# Substitutions in a minibinder directed at a Pseudonocardia FCD domain-containing protein

The target is an FCD domain-containing protein from Pseudonocardia.

Target sequence: MGRGGDESVADVVADRIRDAIVSGQLAPGSGFSTRAVGEWLGVSFIPVREALRDLRAEGLIVHRVGRRPAVAPLDTDELFGVHRLRRLIEPELAAQAAELCQPADLSQAEELLAGLADPARSPDERHAAHHRFHAVLLRPASTPADRRVLRTAWRVTERCMRVGLSDADRDRLECELAEQHRALLEPFRAEDAAGVRAAMREHLRDSLRLALRGIAPG

Starting binder sequence: DLEERKEEIKEKMKAKIEEYRNSDGANFTNKTFARIIRKLHRRMEKVLKEADSEEEKDEIYSSQAETYELIDDIFNEIMEEVRERRRR

Co-folded model of the target and the binder:
């Protein structure tokens, strides 16, 4: 059970459902049965109920009294809210990280960056590498609490792009993100905190542009 | 043509924000900000219907992101001013 001693069955169930929501396997606005989820995951009702409580607190599930739980719709207010949070936090953490990072941090980020462009990888593998790239880059200046908050915000933005964009738009997204990540990494190598701050702000704006495209009708 | 529409949207929203900024501060809340942003998003959707290419659509989304950040910056300045008044 790769719990690290602390992960519960409910945590594993929540992770599985969260991944399905973010990847679009569970479509925005769709309702689902807690019994069917239990059958799908091979678990009893209690850990499913607890997982759904956590997912509702994260804004990924909506559950009104007397109705089935449903995947939260894509929401522009939520997207703008997390973008606001990201603009306040990420550029400053990145600037501090550029002054604190060690050669091993940069080497790990460079390996992850190469993996983002690897056409042999699945979309899920690329997204996992993308998440890890950002986490590794910010780690020297971030606490576990910072990273938990940012992961939640990243998932909101990621869902807009993965669920709302066509396959063709997603392919363009991957090309554009690869270029943006390369541009982001250069000032880190130069230990240029002001350059990192500016590059992160540009990266966040491009992320918002792509997420808006994913939310747009048609 | 597209550049002219981008600039027009920016100027209208900038003027609207200045109008709110000159009010008694009490009209600026997170709900007011959210209302402005939703209106901006709806205007973007109308402009998108007239776009002829994917490149034009990308420019519209880019303009929207820039305008959102401008509005967010102005809103933060206004809210900081409101907080300073309340500390007095």
């Amino acid at each position: 059970m790769g719990r690290g001693g602390d992960e519960s069955v409910a945590d594993v169930v929540a992770d599985r459902i969260r991944d399905a929501i973010v990847s679009g396997q569970l479509a925005p606005g769709s309702g689902f049965s807690t019994r069917a989820v239990g059958e799908w995951l091979g678990v009893s009702f209690i850990p499913v109920r607890e997982a759904l409580r956590d997912l509702r607190a994260e804004g990924l599930i909506v559950h009104r009294v007397g109705r089935r739980p449903a995947v939260a719709p894509l929401d522009t207010d939520e997207l703008f809210g997390v973008h606001r949070l990201r603009r306040l936090i990420e550029p400053e953490l990145a600037a501090q990280a550029a002054e604190l990072c060690q050669p091993a941090d940069l080497s790990q980020a460079e390996e992850l960056l190469a993996g983002l462009a690897d056409p042999a990888r699945s979309p899920d593998e690329r997204h996992a590498a993308h998440h890890r790239f950002h986490a590794v880059l910010l780690r020297p200046a971030s606490t576990p609490a910072d990273r938990r908050v940012l992961r939640t915000a990243w998932r909101v933005t990621e869902r807009c792009m993965r669920v709302g964009l066509s396959d063709a738009d997603r392919d363009r997204l991957e090309c554009e993100l690869a270029e943006q990540h390369r541009a982001l990494l250069e000032p880190f190598r130069a230990e240029d905190a002001a350059g990192v701050r500016a590059a992160m702000r540009e990266h966040l704006r491009d992320s918002l542009r792509l997420a808006l495209r994913g939310i747009a009708p048609g | 043509d597209l550049e002219e529409r981008k600039e027009e949207i920016k100027e209208k929203m900038k003027a609207k924000i200045e109008e709110y900024r000159n009010s008694d501060g009490a009209n600026f809340t997170n709900k007011t900000f959210a209302r402005i942003i939703r209106k901006l998003h709806r205007r973007m959707e109308k402009v998108l219907k007239e776009a002829d290419s994917e490149e034009e659509k990308d420019e519209i989304y880019s303009s929207q992101a820039e305008t959102y950040e401008l509005i967010d910056d102005i809103f933060n300045e206004i809210m900081e001013e409101v907080r300073e008044r309340r500390r007095r």

All structures and effects described here come from structure prediction, and none rests on a binding measurement.

## Binder helix 3 and the target surface around L208 and L212

The first variant makes two substitutions in helix 3 of the starting binder, E to D at position 54 and Y to K at position 61. Binder E54 forms a salt bridge with target R213 and lies near the like charge of target D169, while Y61 rests against target R209, L212, R213 and A216. The pair is predicted to be harmful, and the starting sequence remains the working design. The variant cannot be placed on the target with confidence. Lysine would replace a broad ring with a positive charge beside target arginines, a plausible cause, although its effect cannot be separated from that of the shorter acid at 54.

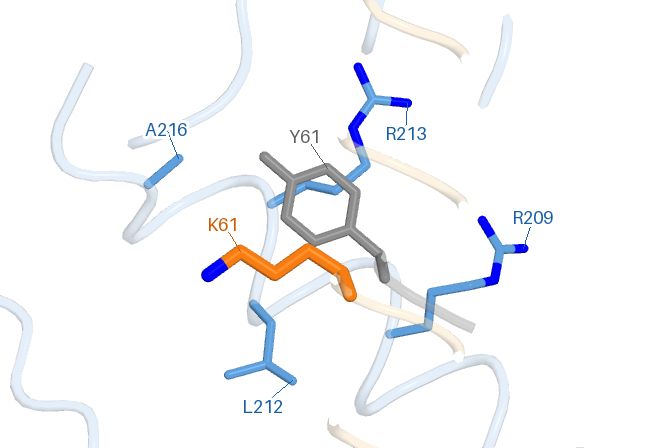
Y to K at binder position 61 is shown with target R209, L212, R213 and A216, with the old side chain in gray, the new one in orange and target residues in blue. Each close-up shows one of several predicted models, with close polar atoms joined by dashes; the text counts only contacts that most of the models share.

The next substitution is Y to H at position 68. This helix 3 tyrosine lies against target F80, H83 and L208 and hydrogen bonds to the backbone of F80. The change is computed to be unfavorable and is dropped. No reliable arrangement of the complex emerges. Histidine is shorter and more polar than tyrosine, so it probably cannot both cover this largely nonpolar patch and reach the target backbone.

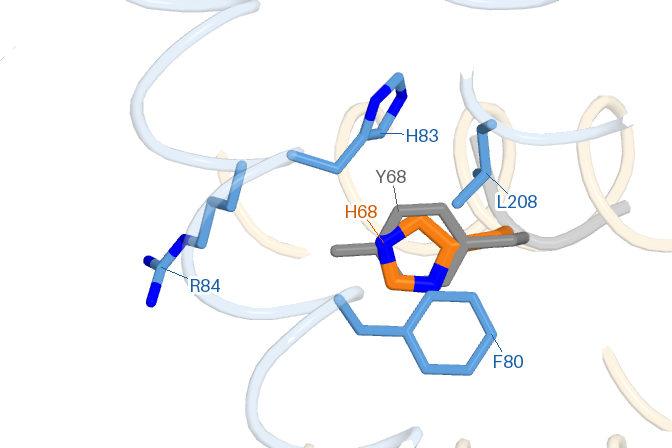
Y to H at binder position 68 is shown with target F80, H83, R84 and L208.

One turn back along the helix, A to Q at position 65 replaces a methyl group that sits against target L208 and R209. This is predicted to be very harmful, and alanine stays. The position of the binder becomes uncertain. A likely explanation is that the helices approach closely here and leave too little room for glutamine.

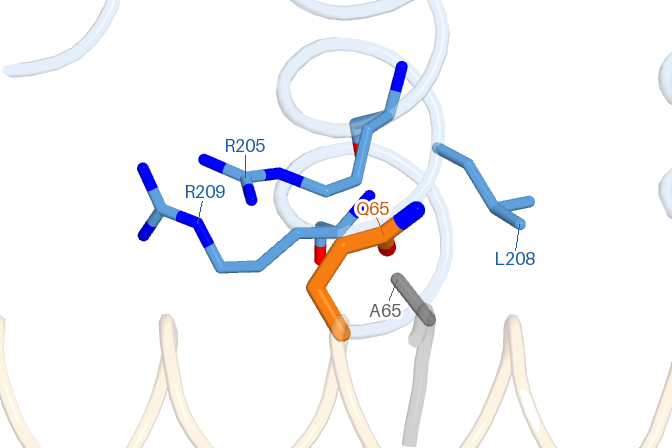
A to Q at binder position 65 is shown with target R205, L208 and R209.

## Binder helices 2 and 3 and the charged residues of the target

Another variant combines F to H at position 33, in helix 2, with E to D at position 66, in helix 3. Binder F33 only grazes target R84, and E66 lies against target R205. The combination is computed to be unfavorable and is not kept. The prediction offers no dependable placement from which to read new contacts. Aspartate may fall short of R205, or histidine may pack less well than phenylalanine, but neither is tested alone.

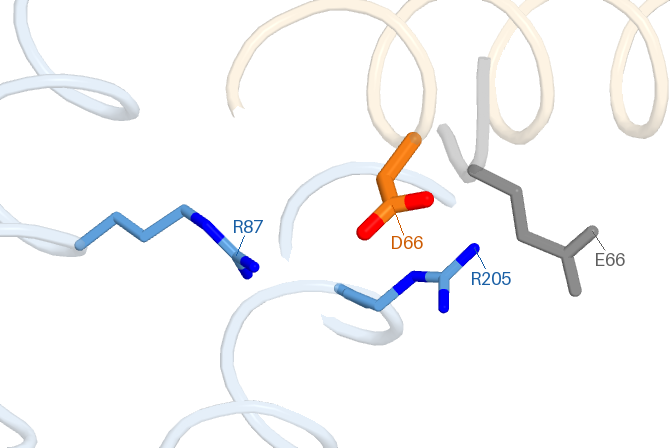
E to D at binder position 66 is shown with target R87 and R205.

Within helix 2, F to Q at position 33 is paired with R to H at position 38. F33 has its marginal contact with target R84, whereas R38 lies against target D77 and forms a salt bridge with it. Together they are predicted to be strongly harmful, so the working design is unchanged. The complex is no longer well defined. Histidine is short and mostly uncharged at neutral pH, making it a poor substitute as a partner for D77, and loss of the ring at 33 may add to the cost.

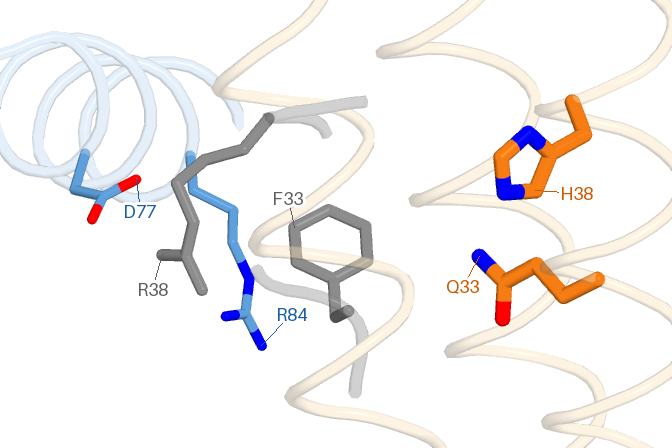
R to H at binder position 38 and F to Q at position 33 are shown with target D77 and R84, with the variant superimposed on the earlier design's pose.

In helix 3, A to L at position 65 comes with D to A at position 72. Binder A65 adjoins target L208 and R209, and D72 rests on target R84 while forming salt bridges with R84 and R87. The variant is computed to be highly unfavorable and is discarded. It has no trustworthy docked position. Leucine may crowd the site despite being nonpolar, and alanine at 72 has no charge to offer the arginines. Either could account for the result.

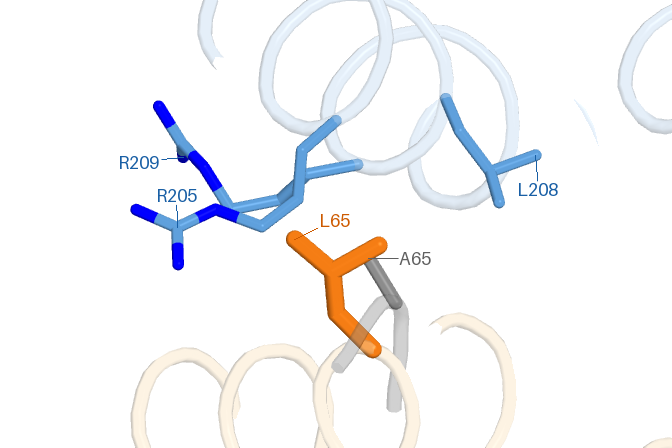
A to L at binder position 65 is shown with target R205, L208 and R209.

The substitution E to R at position 69 is made alone. This helix 3 glutamate hydrogen bonds to target H83 and meets target R87 and R205 through both packing and salt bridges. The change is predicted to be very harmful and is not retained. The model cannot settle on a placement. Reversing the charge presumably turns attraction to the target arginines into repulsion, and it also adds bulk.

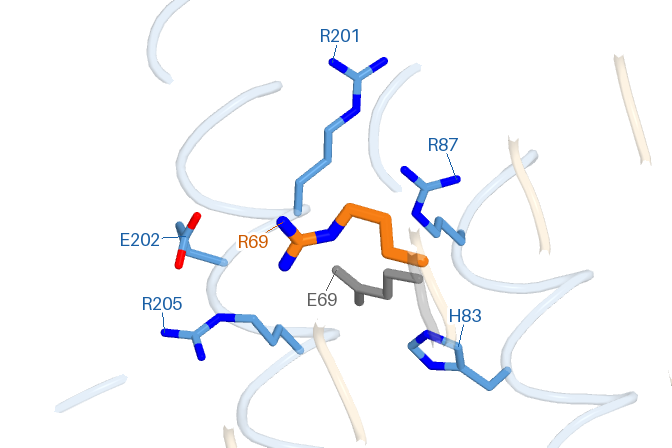
E to R at binder position 69 is shown with target H83, R87, R201, E202 and R205.

Adjacent residues change in the next variant, A to R at position 65 and E to R at position 66. In the working design, A65 touches target L208 and R209, and E66 touches target R205. The result is computed to be strongly unfavorable, and neither substitution is carried forward. The bound geometry is uncertain. Both arginines would face a target helix that is already rich in positive charge, and the one at 65 would also need far more space than alanine.

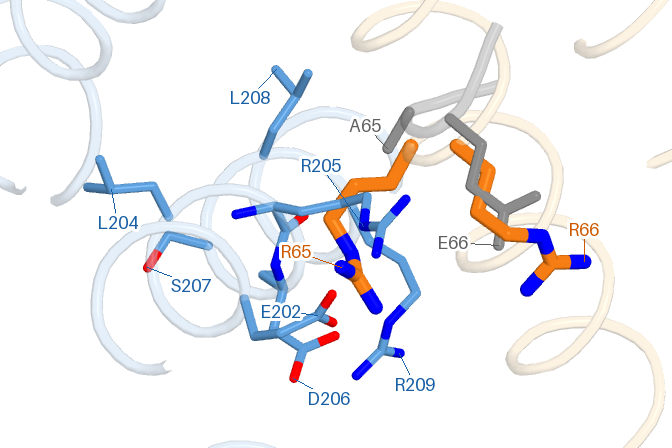
A to R at binder position 65 and E to R at position 66 are shown with target residues including R205, L208 and R209, with the variant overlaid on the earlier design's pose.

E to D at position 45, in helix 2, is then combined with E to P at position 69. Binder E45 makes only glancing contact with target P217, while E69 engages target H83, R87 and R205. This pair is predicted to be harmful and is set aside. No convincing complex is obtained. Proline is the likelier cause, since it removes the acid and lacks the backbone NH used in helical hydrogen bonding, but a contribution from position 45 cannot be excluded.

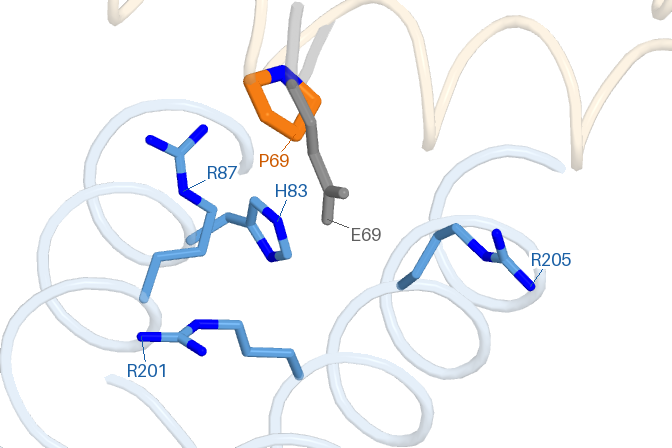
E to P at binder position 69 is shown with target H83, R87, R201 and R205.

## The ends of the helix 3 contact, at target R213 and R84

The substitution K to A at position 57 alters a helix 3 lysine that just brushes target R213. It is computed to be unfavorable, and lysine is kept. The variant is not reliably positioned on the target. The contacts do not explain this, since removing a positive charge near an arginine would seem to cost little.

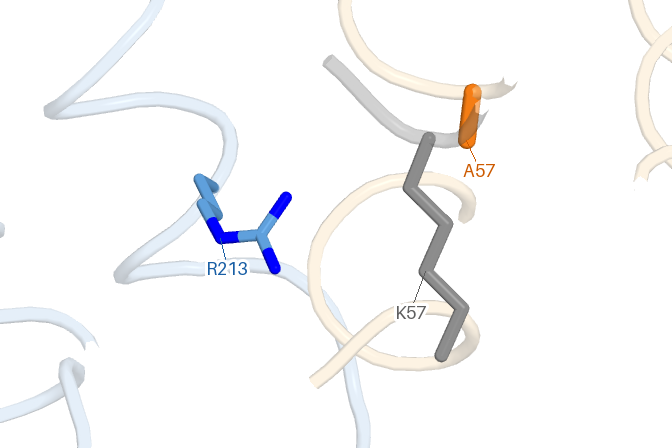
K to A at binder position 57 is shown with target R213, with the variant superimposed on the earlier design's pose.

Farther along helix 3, D to E at position 72 lengthens the acid that lies against target R84 and pairs with the charges of R84 and R87. The substitution is predicted to be helpful, and this variant becomes the working design. E72 keeps the same packing and salt bridges, so no new partner explains the gain. The extra methylene may let the carboxylate meet the arginines with better geometry.

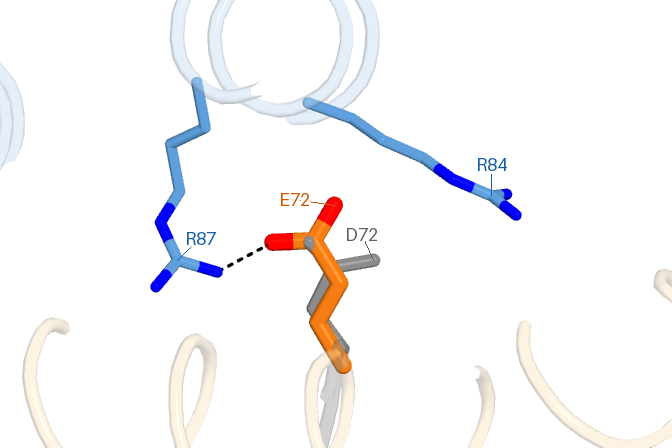
D to E at binder position 72 is shown with target R84 and R87.

On that background, K to I at position 6 is introduced with D to E at position 58. Binder K6, in helix 1, has no persistent contact with the target, and D58, in helix 3, now forms a salt bridge with target R209. The pair is computed to be highly favorable, and both substitutions join E72 in the working design. I6 likewise makes no lasting target contact, while E58 bridges target R209 and R213. Elsewhere, binder F33 settles against target R84, and Y68 gains a hydrogen bond to the R84 backbone. Binder E54 loses both its salt bridge to R213 and its proximity to target D169, and E69 loses its hydrogen bond to H83. The longer reach of E58 is a reasonable explanation, though I6 could contribute through the binder's own fold.

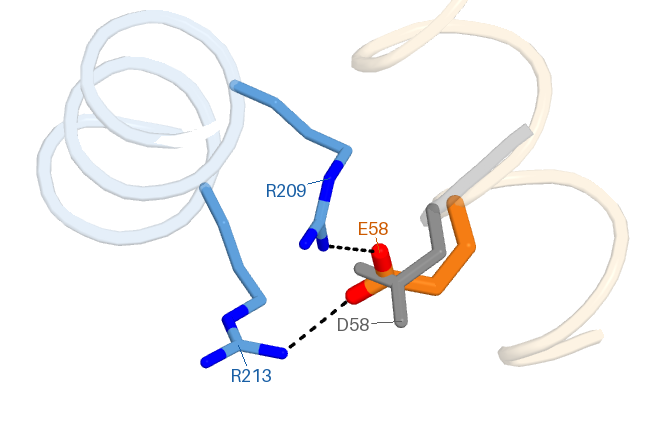
D to E at binder position 58 is shown with target R209 and R213.

The following variant carries E to D at position 58 and A to Y at position 65. Binder E58 pairs with target R209 and R213, and A65 sits against target L208 and R209. It is predicted to be very harmful, leaving the working design as it is. The binder has no well-supported placement. The shorter acid may lose reach, and tyrosine probably overfills position 65, in keeping with the other large residues tried there.

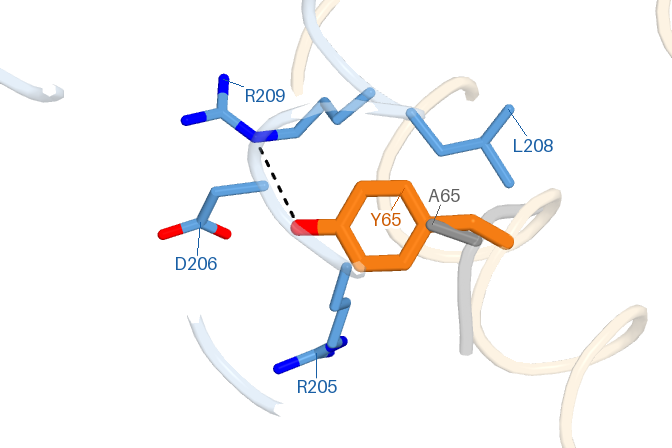
A to Y at binder position 65 is shown with target R205, D206, L208 and R209.

Next, E to G at position 58 accompanies Q to N at position 64, also in helix 3. E58 supplies salt bridges to target R209 and R213, and Q64 leans on target L212. These changes are computed to be unfavorable and are not adopted. The binder takes up a different pose, in which neither G58 nor N64 keeps a consistent target contact. Glycine removes the charge and tends to weaken helices, while asparagine may be too short to reach L212, so both could loosen the earlier arrangement.

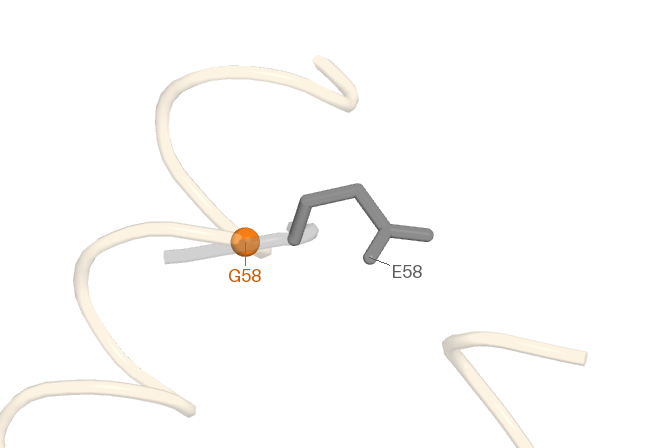
E to G at binder position 58 is shown with the earlier binder superimposed on the variant's pose.

## The target helix from D77 to R87 and its neighboring surface

In helix 2, F to A at position 33 is made together with R to V at position 38. In the working design, F33 lies against target R84 and R38 forms a salt bridge with target D77. The variant is predicted to be strongly harmful and is not kept. Its orientation on the target is unresolved. Alanine cannot offer R84 a flat aromatic surface, and valine cannot pair with D77, so helix 2 probably loses support at both sites.

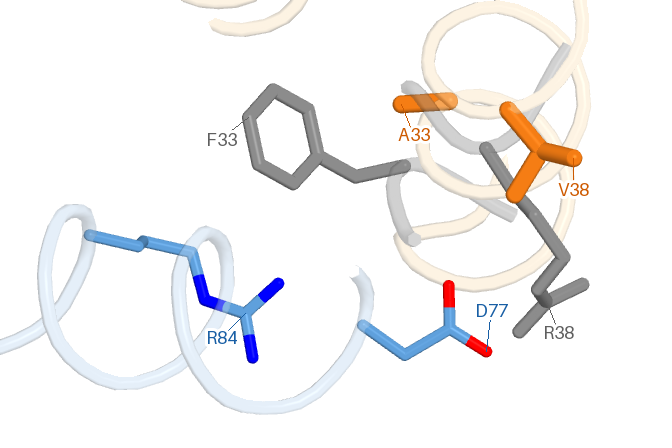
R to V at binder position 38 and F to A at position 33 are shown with target D77 and R84.

A further variant has E to D at position 69 and E to D at position 72, the latter restoring the starting residue. Both glutamates touch target R87 and form salt bridges with it, with E69 also pairing with target R205 and E72 with target R84. The combination is computed to be favorable and becomes the working design. D69 hydrogen bonds to target H83 and lies against R87 and R205, keeping the salt bridge to R87 but not that to R205. D72 retains the salt bridges to R84 and R87 and rests against both. Shorter acids may fit this site more snugly. Because glutamate at 72 is favored in an earlier background, the preferred length may depend on its neighbors, or the gain may come from D69 alone.

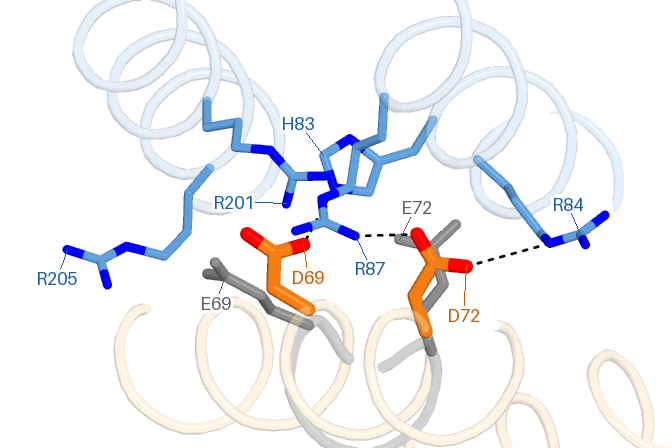
E to D at binder positions 69 and 72 is shown with target H83, R84, R87, R201 and R205.

H to K at position 41, in helix 2, is then paired with D to E at position 69. Binder H41 lies against target F80, and D69 contacts target H83, R87 and R205. This is predicted to be very harmful, and the working design stands. The binder shifts to another pose, where neither K41 nor E69 holds a stable contact with the target. Glutamate at 69 is compatible with the earlier working designs, which suggests that replacing a ring beside F80 with a flexible cation is part of the problem, although it is not tested separately.

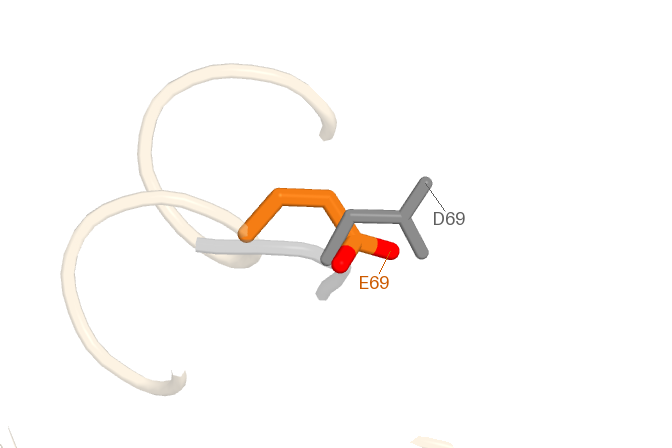
D to E at binder position 69 is shown with the earlier binder overlaid on the variant's pose.

Y to M at position 61 is combined with D to E at position 72. Binder Y61 covers target L212, R213 and A216, while D72 meets target R84 and R87 through packing and salt bridges. The variant is computed to be highly unfavorable and is not carried forward. M61 still touches L212 and R213 but loses A216, and E72 keeps the partners of D72. Binder E54 regains its salt bridge to target R213, but Y68 loses its hydrogen bond to the R84 backbone and D69 no longer rests on R205. Loss of the broad ring, the longer acid or both may alter how helix 3 is seated, though these modest changes only partly explain so large an effect.

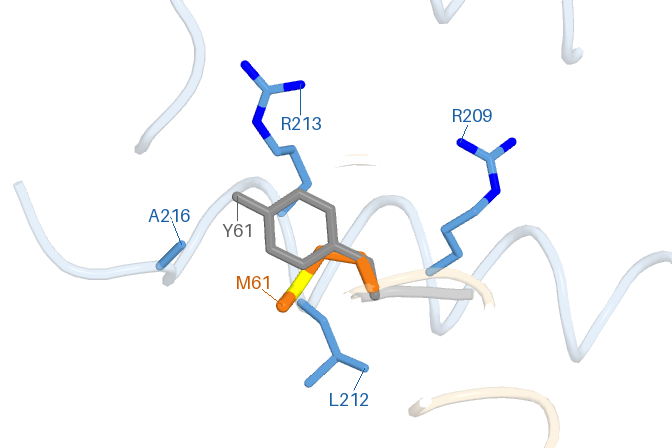
Y to M at binder position 61 is shown with target R209, L212, R213 and A216.

## The whole interface

The best design overall carries K to I at position 6, D to E at position 58 and E to D at position 69, with position 72 back at its original aspartate. It is computed to be far more favorable than the starting binder, and its interface is predicted with confidence.

Final binder sequence: DLEERIEEIKEKMKAKIEEYRNSDGANFTNKTFARIIRKLHRRMEKVLKEADSEEEKEEIYSSQAETYDLIDDIFNEIMEEVRERRRR

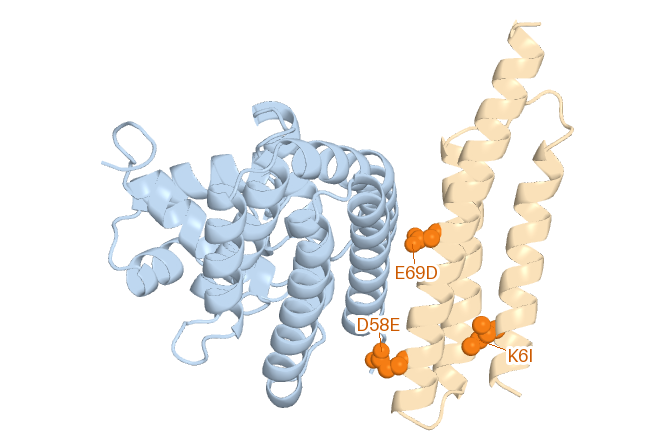
The final complex is shown with the target in pale blue, the binder in pale orange and the side chains that differ from the start as orange spheres.

The predictions favor a binder whose helix 3 presents acids to the target's arginines. Glutamate at binder position 58 reaches target R209 and R213, while aspartates at 69, 72 and 73 together pair with target R84, R87 and R201. Either acid can serve at 69 and 72, with the better length apparently depending on context. Between these charged regions, the favored design has tyrosine at 61 against target L212, R213 and A216, glutamine at 64 against L212, and a small alanine at 65 against L208 and R209. Tyrosine at 68 combines packing around target F80 with hydrogen bonds to the target backbone. In helix 2, binder F33 lies against target R84, I37 and H41 flank target F80, and R38 supplies a positive charge for target D77.

Single substitutions argue against glutamine at 65, histidine at 68, arginine at 69 and, for unclear reasons, alanine at 57. Paired substitutions add less direct warnings against other large residues at 65, glycine or proline in the contact region of helix 3, loss of the rings at 33, 41 and 61, and loss of charge at 38, 58 or 72.